Scientist: Which surface does this 90-residue minibinder cover on its target, a ferritin-like diiron domain-containing protein from Cyanophyceae?

Target: MAESNGNSQQPISDLEYDFLTVLHNKAEAVRAYETYIQDAQEANSQPCVELFQKLRQSEMEQAQEIRHHLQEVMQHGKM

Starting binder: DESDEEELDEFYRSFRFVTELLDRASDFIDNDDFDPSDDADSLFLFDYVLRGFLEFVRAFNKYGSGSSAREAFEEVYSAFKELMLKLLAA

A model of the two together, with the target as the first chain:
Amino acid sequence: MAESNGNSQQPISDLEYDFLTVLHNKAEAVRAYETYIQDAQEANSQPCVELFQKLRQSEMEQAQEIRHHLQEVMQHGKM
Amino acid sequence: DESDEEELDEFYRSFRFVTELLDRASDFIDNDDFDPSDDADSLFLFDYVLRGFLEFVRAFNKYGSGSSAREAFEEVYSAFKELMLKLLAA
């Protein structure tokens, strides 16, 4: 049988667990991009700075979308 | 199974750990040490607890059994949901 986030008695769905996992991964990505931006600055590479800033912003926007979706799931039980 | 007691100990250690993370995050918000207008700070504070919550879910799935473990899970989940809502409203 495929592994799920729980034995069948409780309490968050596989999809909710998956979205929480993705959110954590994006938070880690945002933090990593902050480091990469500093590395690019020390290398005096403005194109790399700008690319990492853009990638960081994309991760932030995706994280906010997931947080909003999770709020709806937690308040209304919908996925 | 003779390991049932050891498994429950693992679960309740994870329960105490995530509960402490939730308490510290809530104190951080309540004491105005947190900038609610900074989306990254909000995400990072939530993620501070999120990793522990995900480990707690896994511990419940592996080791949690009986009504006491389910009550502990519901308590943590309720507090986690409250934290998420606080950080979105801030």

Colleague: Its second and third helices lie across a helical face of the target and an adjoining loop. Target L20, L23 and A27 form a nonpolar middle, with P11, I12 and Y17 toward one end, R31, E34 and M60 toward the other, and R67, Q71 and M74 alongside. All structures and binding changes here are computed by a prediction model, not measured.

Scientist: The starting design is the current lead, and the first variant has A40V, F44D and A89S. Binder F44 rests on target V30, R31 and E34, A40 grazes E34, R56 and M60, and A89 has no steady contact. Has binding improved?

Colleague: No, predicted binding declines sharply. D44 only brushes target R31, while V40 and S89 make glancing contacts. Replacing a broad ring with a short acid probably uncovers the V30 patch, though the edits can't be separated.

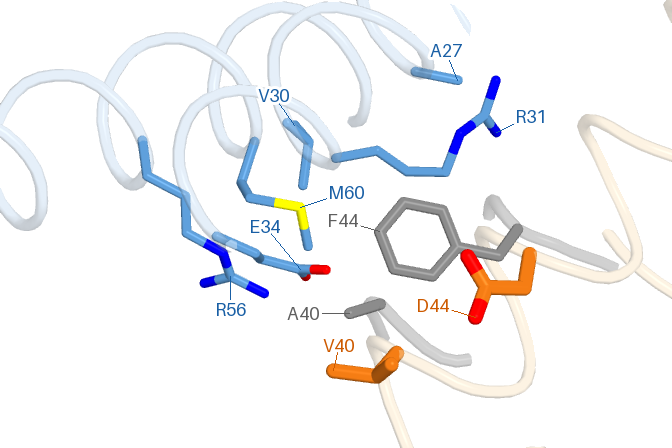
F44D and A40V near target V30, R31, E34 and M60, with old side chains gray, new ones orange and target residues blue. In every panel, a dashed line is a polar contact in that particular model; a bond that most other predictions lack is treated as absent in the text.

Scientist: Binder L54 sits against target Y17 and L20. Does L54A compromise recognition?

Colleague: Yes, severely, in the prediction. Alanine hardly reaches Y17, binder R58 loses its hold on that tyrosine, and binder V57 leaves target I12. The leucine seems to fill a hydrophobic space and support its neighbours.

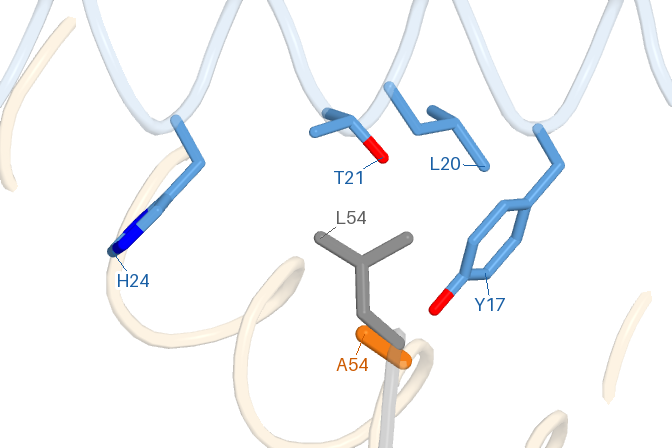
L54A beside target Y17 and L20.

Scientist: Next come A40V, R51K and N61Q. Binder A40 grazes the target near M60, R51 lies on target H24, and N61 has no steady partner. Should this variant keep, gain or lose binding?

Colleague: It is predicted to lose binding. Yet V40 packs against target M60, K51 stays on H24, and Q61 hydrogen-bonds to Q10. These contacts don't explain the loss.

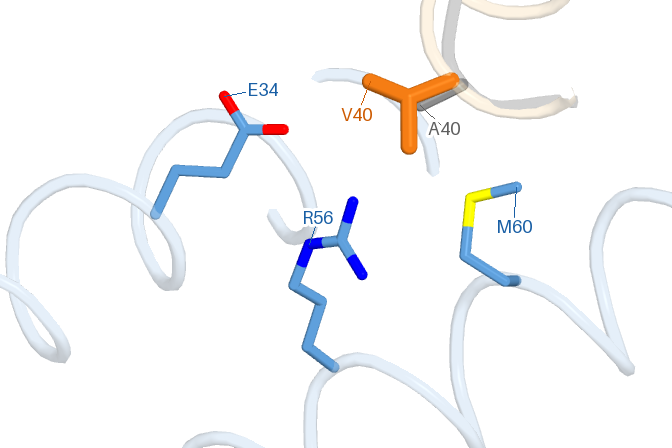
A40V beside target E34, R56 and M60.

Scientist: Binder L43 nestles among target L23, A27, M60 and A63, F53 meets L20, F73 covers P11 and I12, and R70 has no steady contact. What do L43I, F53W, R70V and F73Y together do to binding?

Colleague: They greatly weaken predicted binding, leaving no reliable placement of the binder. Isoleucine's earlier branching or tryptophan's bulk might spoil a close fit, but neither is tested alone.

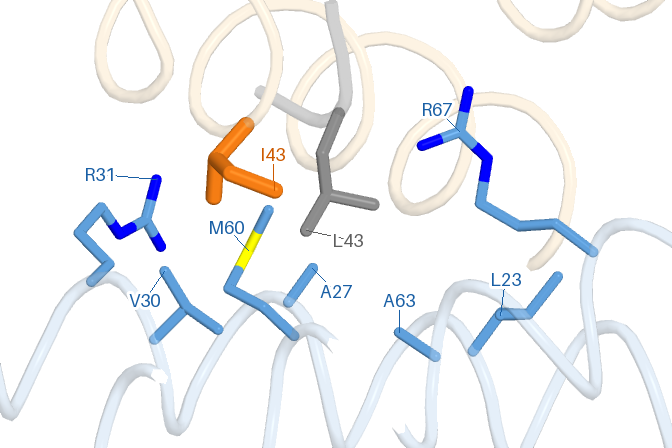
L43I with target L23, A27, M60 and A63.

Scientist: Binder F46 touches target L23, M84 spans L70, Q71 and M74, and L85 meets Q71. Do F46Y, M84L and L85I make a weaker binder?

Colleague: Yes, the model expects a far weaker one. It finds no trustworthy arrangement of the complex, so there are no contacts to show why such conservative edits cost so much together.

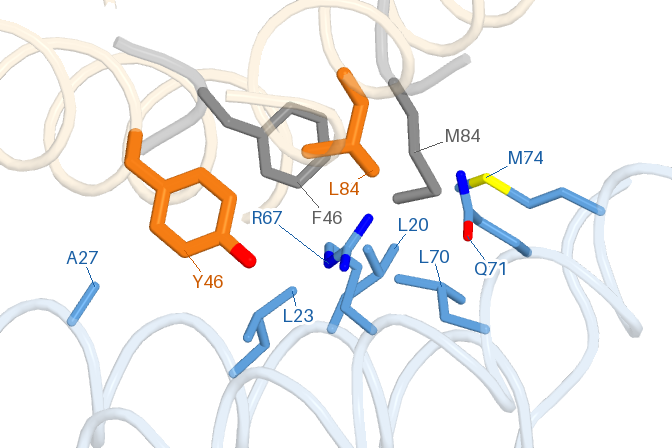
M84L and F46Y near target L23, L70, Q71 and M74.

Scientist: Binder Y63 makes no lasting contact with the target. With Y63F, how would the binder fare against the current lead?

Colleague: Likely on par. F63 also stays clear, although binder N61 now touches target Q10. The missing hydroxyl apparently does nothing for the interface, and the edit isn't kept.

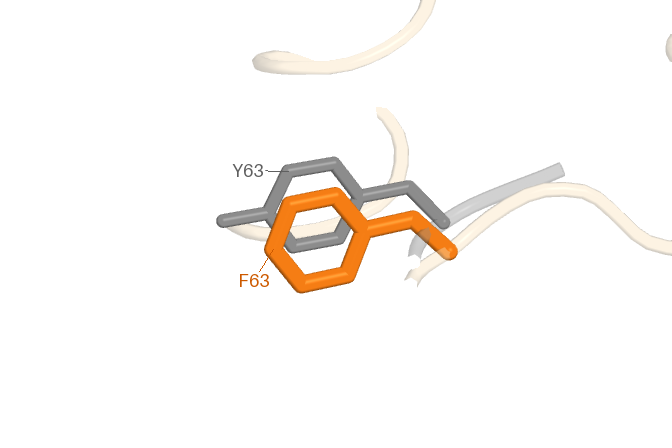
Y63F, with no target residue close enough to draw.

Scientist: Now take A40W, L54M, R58V and F60W. Binder A40 skims target E34, R56 and M60, L54 lies on Y17 and L20, R58 hydrogen-bonds to Y17, and F60 rests on P11. Is binding better?

Colleague: No, it is predicted to fall steeply. W40 reaches target V30, E34 and R56, and W60 shifts to Q10, but M54 only skims Y17 and T21, and V58 loses contact. Weakened packing around Y17 is a plausible cause, as with L54A, though the bulky tryptophans may contribute.

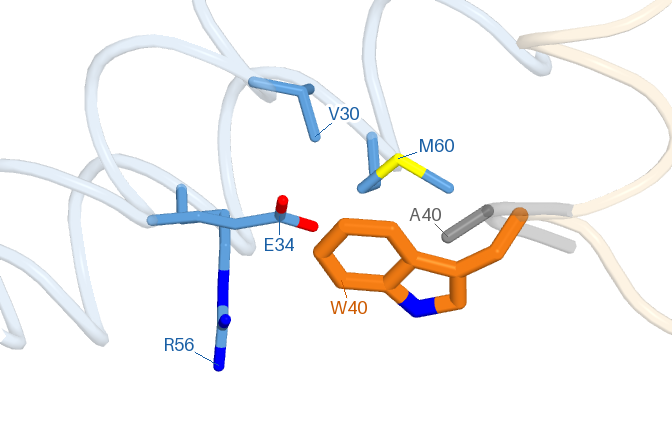
A40W with target V30, E34, R56 and M60.

Scientist: Binder R70 has no steady target partner. Does R70A compromise recognition?

Colleague: No, predicted recognition is unaffected. A70 makes no contact either, so the arginine looks dispensable. A salt bridge appears between binder D47 and target R31 without evident benefit, and the current lead stays.

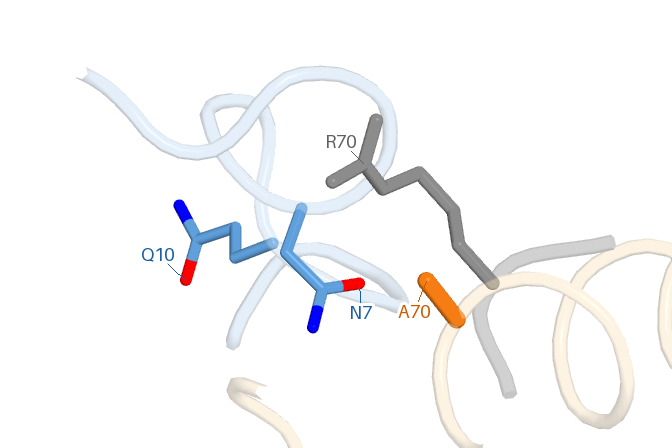
R70A near target N7 and Q10.

Scientist: Binder R51 leans on target H24, F73 on P11 and I12, and K81 on M74. Would R51L, F73L and K81D keep, gain or lose binding?

Colleague: They are expected to lose a great deal, and the binder can't be placed with confidence. Each edit shortens a contacting side chain and two change its charge, but which matters is unclear.

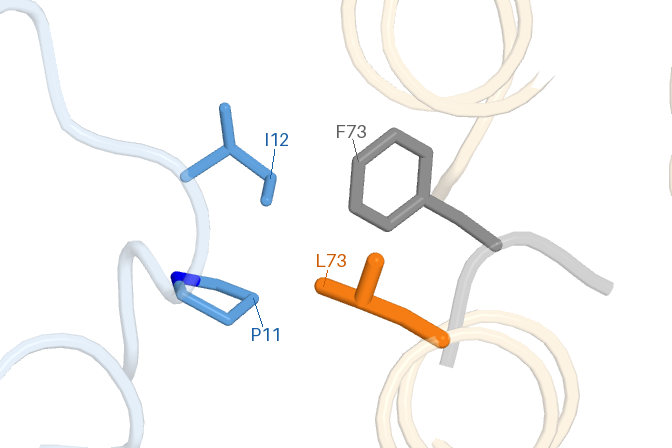
F73L beside target P11 and I12.

Scientist: Back to binder R70, which stands off the target. What does R70Q do to binding?

Colleague: Nothing notable, as predicted binding holds steady. Q70 finds no partner, and contacts elsewhere shift only a little. As with alanine, the charge here seems unimportant. The edit isn't carried forward.

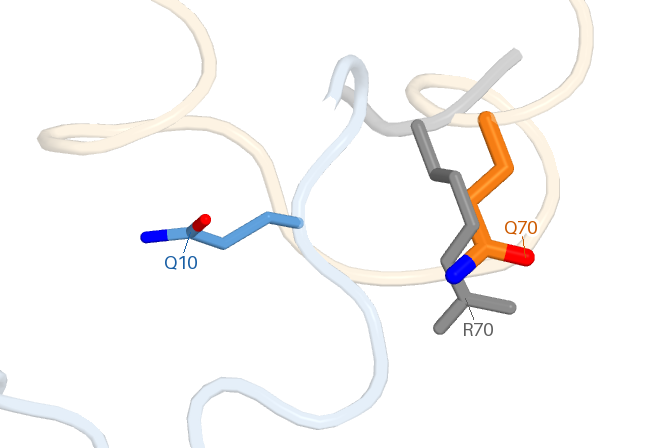
R70Q near target Q10.

Scientist: Binder A40 sits just within reach of target E34, R56 and M60. Does A40E make it a weaker binder?

Colleague: Yes, it is modelled as weaker. E40 forms a salt bridge with target R56 and packs against M60, but also approaches the negative E34. Repulsion, or the cost of stripping water from the acid, may outweigh the new pairing.

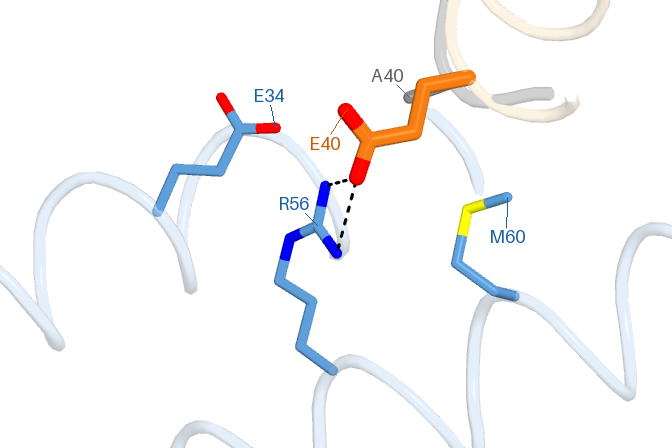
A40E among target E34, R56 and M60.

Scientist: Binder N61 lacks a steady contact, F73 covers target P11 and I12, and L88 meets R67 and Q71. How would a variant with N61P, F73Y and L88Y fare?

Colleague: Likely level with the current lead, which stays. P61 finds no partner, Y88 keeps only target Q71, and binder S42 loses its hydrogen bond to target R67. Y73 still covers P11 and I12, suggesting that either aromatic ring suits this loop.

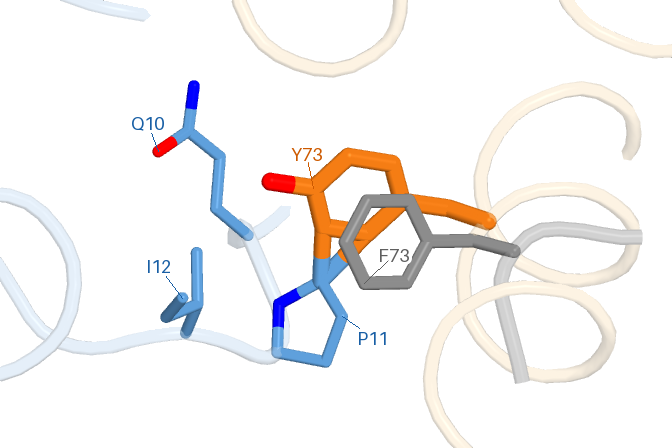
F73Y beside target Q10, P11 and I12.

Scientist: Binder N61 is still unpartnered in the current lead. Does N61Y improve binding?

Colleague: No, predicted binding is on a par, so it isn't kept. Y61 lies against target Q10 and hydrogen-bonds to the backbone of I12. Contacts at this loop edge may merely replace equally good ones with water.

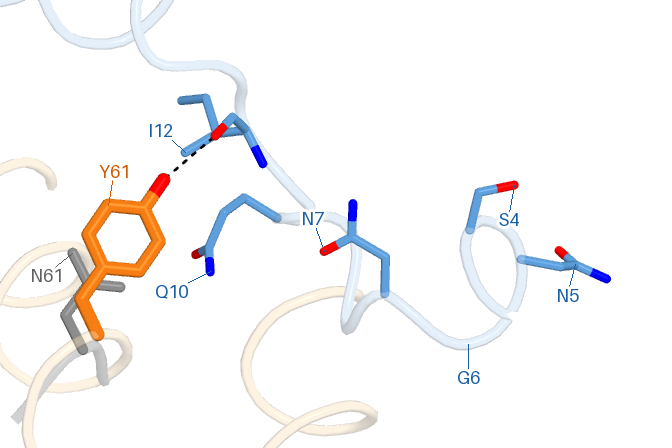
N61Y near target Q10 and I12.

Scientist: Binder F60 touches target P11, F80 bridges L20 and M74, and M84 lies across L70, Q71 and M74. Do F60Y, F80H and M84A compromise recognition?

Colleague: No, the model shows little change, and the current lead stands. Y60 keeps target P11, H80 only brushes its partners, and A84 retains M74. New contacts may compensate: binder D39 meets target Q64, and the backbone of binder L87 hydrogen-bonds to target R67.

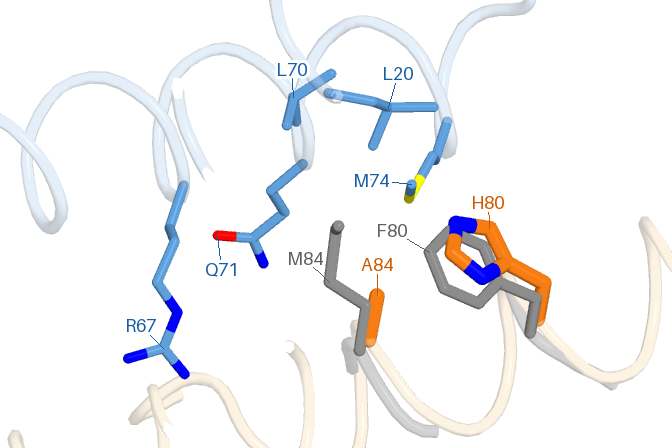
M84A and F80H near target L20, L70, Q71 and M74.

Scientist: Consider F17E, F46E, N61Q and K81S. Binder F17 and N61 have no steady contacts, F46 touches target L23, and K81 touches M74. Should binding hold, rise or fall?

Colleague: It is predicted to rise, and this variant becomes the current lead. E46 forms a salt bridge with target R67, which loses its bond to binder S42 but gains one to the binder's L87 backbone. Q61 touches target Q10, S81 grazes M74, and E17 stays clear. Binder R58 also loses its hydrogen bond to target Y17. Pairing an acid with R67, with no new like-charge contact, is a plausible source of the gain, but no variant isolates it.

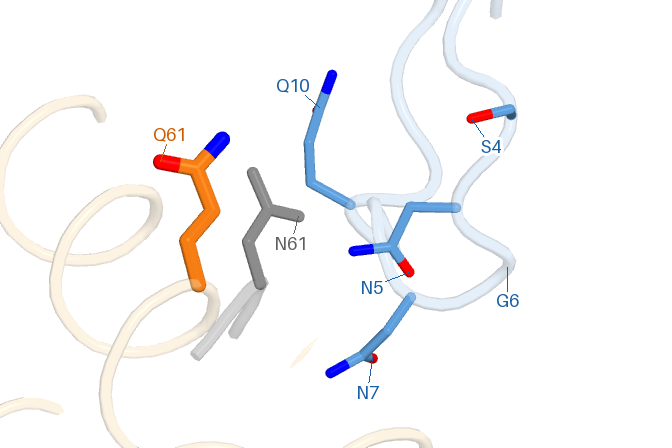
N61Q near target N7 and Q10.

Scientist: In this new lead, binder L50 contacts target L20, L23 and H24. What does L50I do to binding?

Colleague: It strengthens predicted binding and is carried forward. I50 keeps both target leucines and lets go of H24. Its branching may fit that nonpolar pair more snugly, though the contacts alone don't establish this.

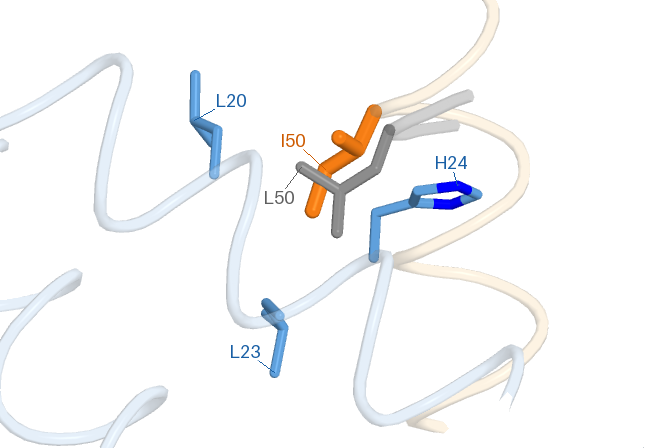
L50I with target L20, L23 and H24.

Scientist: Binder Y77 lies on target I12 and hydrogen-bonds to E16. Binder L85 meets target Q71, M74 and Q75, and L88 meets R67, L70 and Q71. Do Y77A, L85I and L88M make a weaker binder?

Colleague: Yes, weaker by prediction. A77 loses all steady contact and I85 gives up target Q71, while M88 keeps its packing partners but moves its backbone hydrogen bond from R67 to Q71. Losing the tyrosine's ring and hydroxyl is the likeliest cause, though it isn't tested alone.

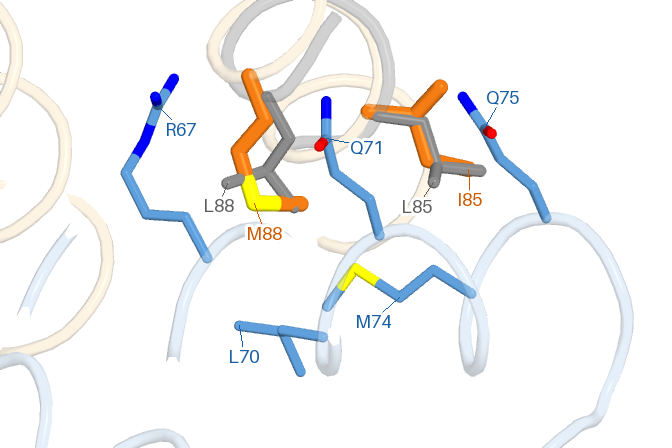
L88M and L85I near target R67, L70, Q71, M74 and Q75.

Scientist: Binder T19 and S42 have no steady contact in the current lead, and A40 grazes target R56 and M60. How would the binder fare with T19L, A40V and S42V?

Colleague: Likely better, and these edits are kept. V40 packs against target M60, V42 brushes R67, L19 stays clear, and binder D47 gains a salt bridge with target R31. Added nonpolar contact may help, but A40V also appears in two losing variants, so it can't claim the credit.

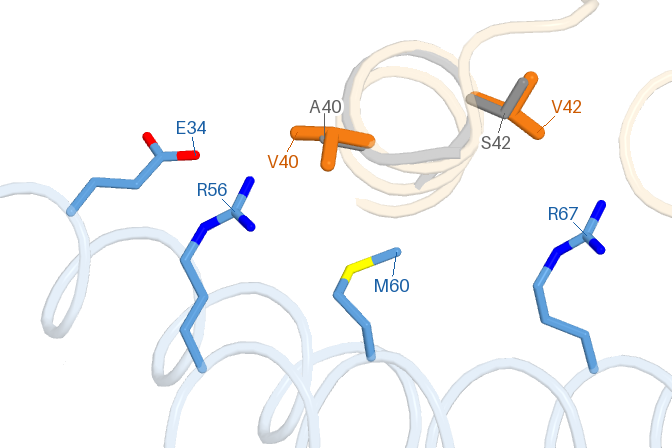
A40V and S42V near target R56, M60 and R67.

Scientist: Which design is best overall?

Colleague: That last one, carrying F17E, T19L, A40V, S42V, F46E, L50I, N61Q and K81S. It is predicted to bind far better than the start, with a confidently modelled interface.

Final binder: DESDEEELDEFYRSFREVLELLDRASDFIDNDDFDPSDDVDVLFLEDYVIRGFLEFVRAFQKYGSGSSAREAFEEVYSAFSELMLKLLAA

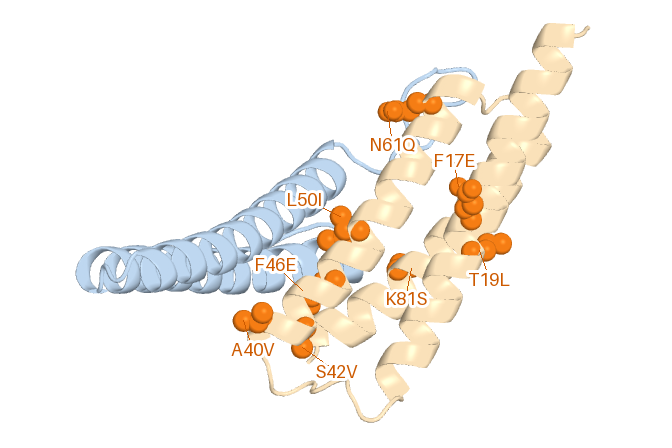
The final complex, with the target pale blue, the binder pale orange and side chains that differ from the start as orange spheres.

Scientist: So what does this target want from a binder?

Colleague: The predictions favor a fitted hydrophobic strip along the binder's second helix. Single edits give the clearest evidence: isoleucine at 50 against target L20 and L23, and leucine rather than alanine at 54 against Y17. The best design also keeps binder L43 among target L23, A27, M60 and A63, and F44 over V30. Aromatic rings at binder 53, 60, 73 and 77 cover the target's P11 and I12, with Y77 also bonding to E16, while binder F80, M84 and L88 line the side toward target L70 and M74.

Around that strip, the favored design pairs binder E46 with target R67 and D47 with H24 and R31, and has a modest nonpolar residue at 40, though the support comes from combined edits. Single edits at binder 61, 63 and 70 make little difference. The predictions argue against an acid at 40 near target E34 and against shrinking L54, and less directly against stripping the rings from binder 44 and 77.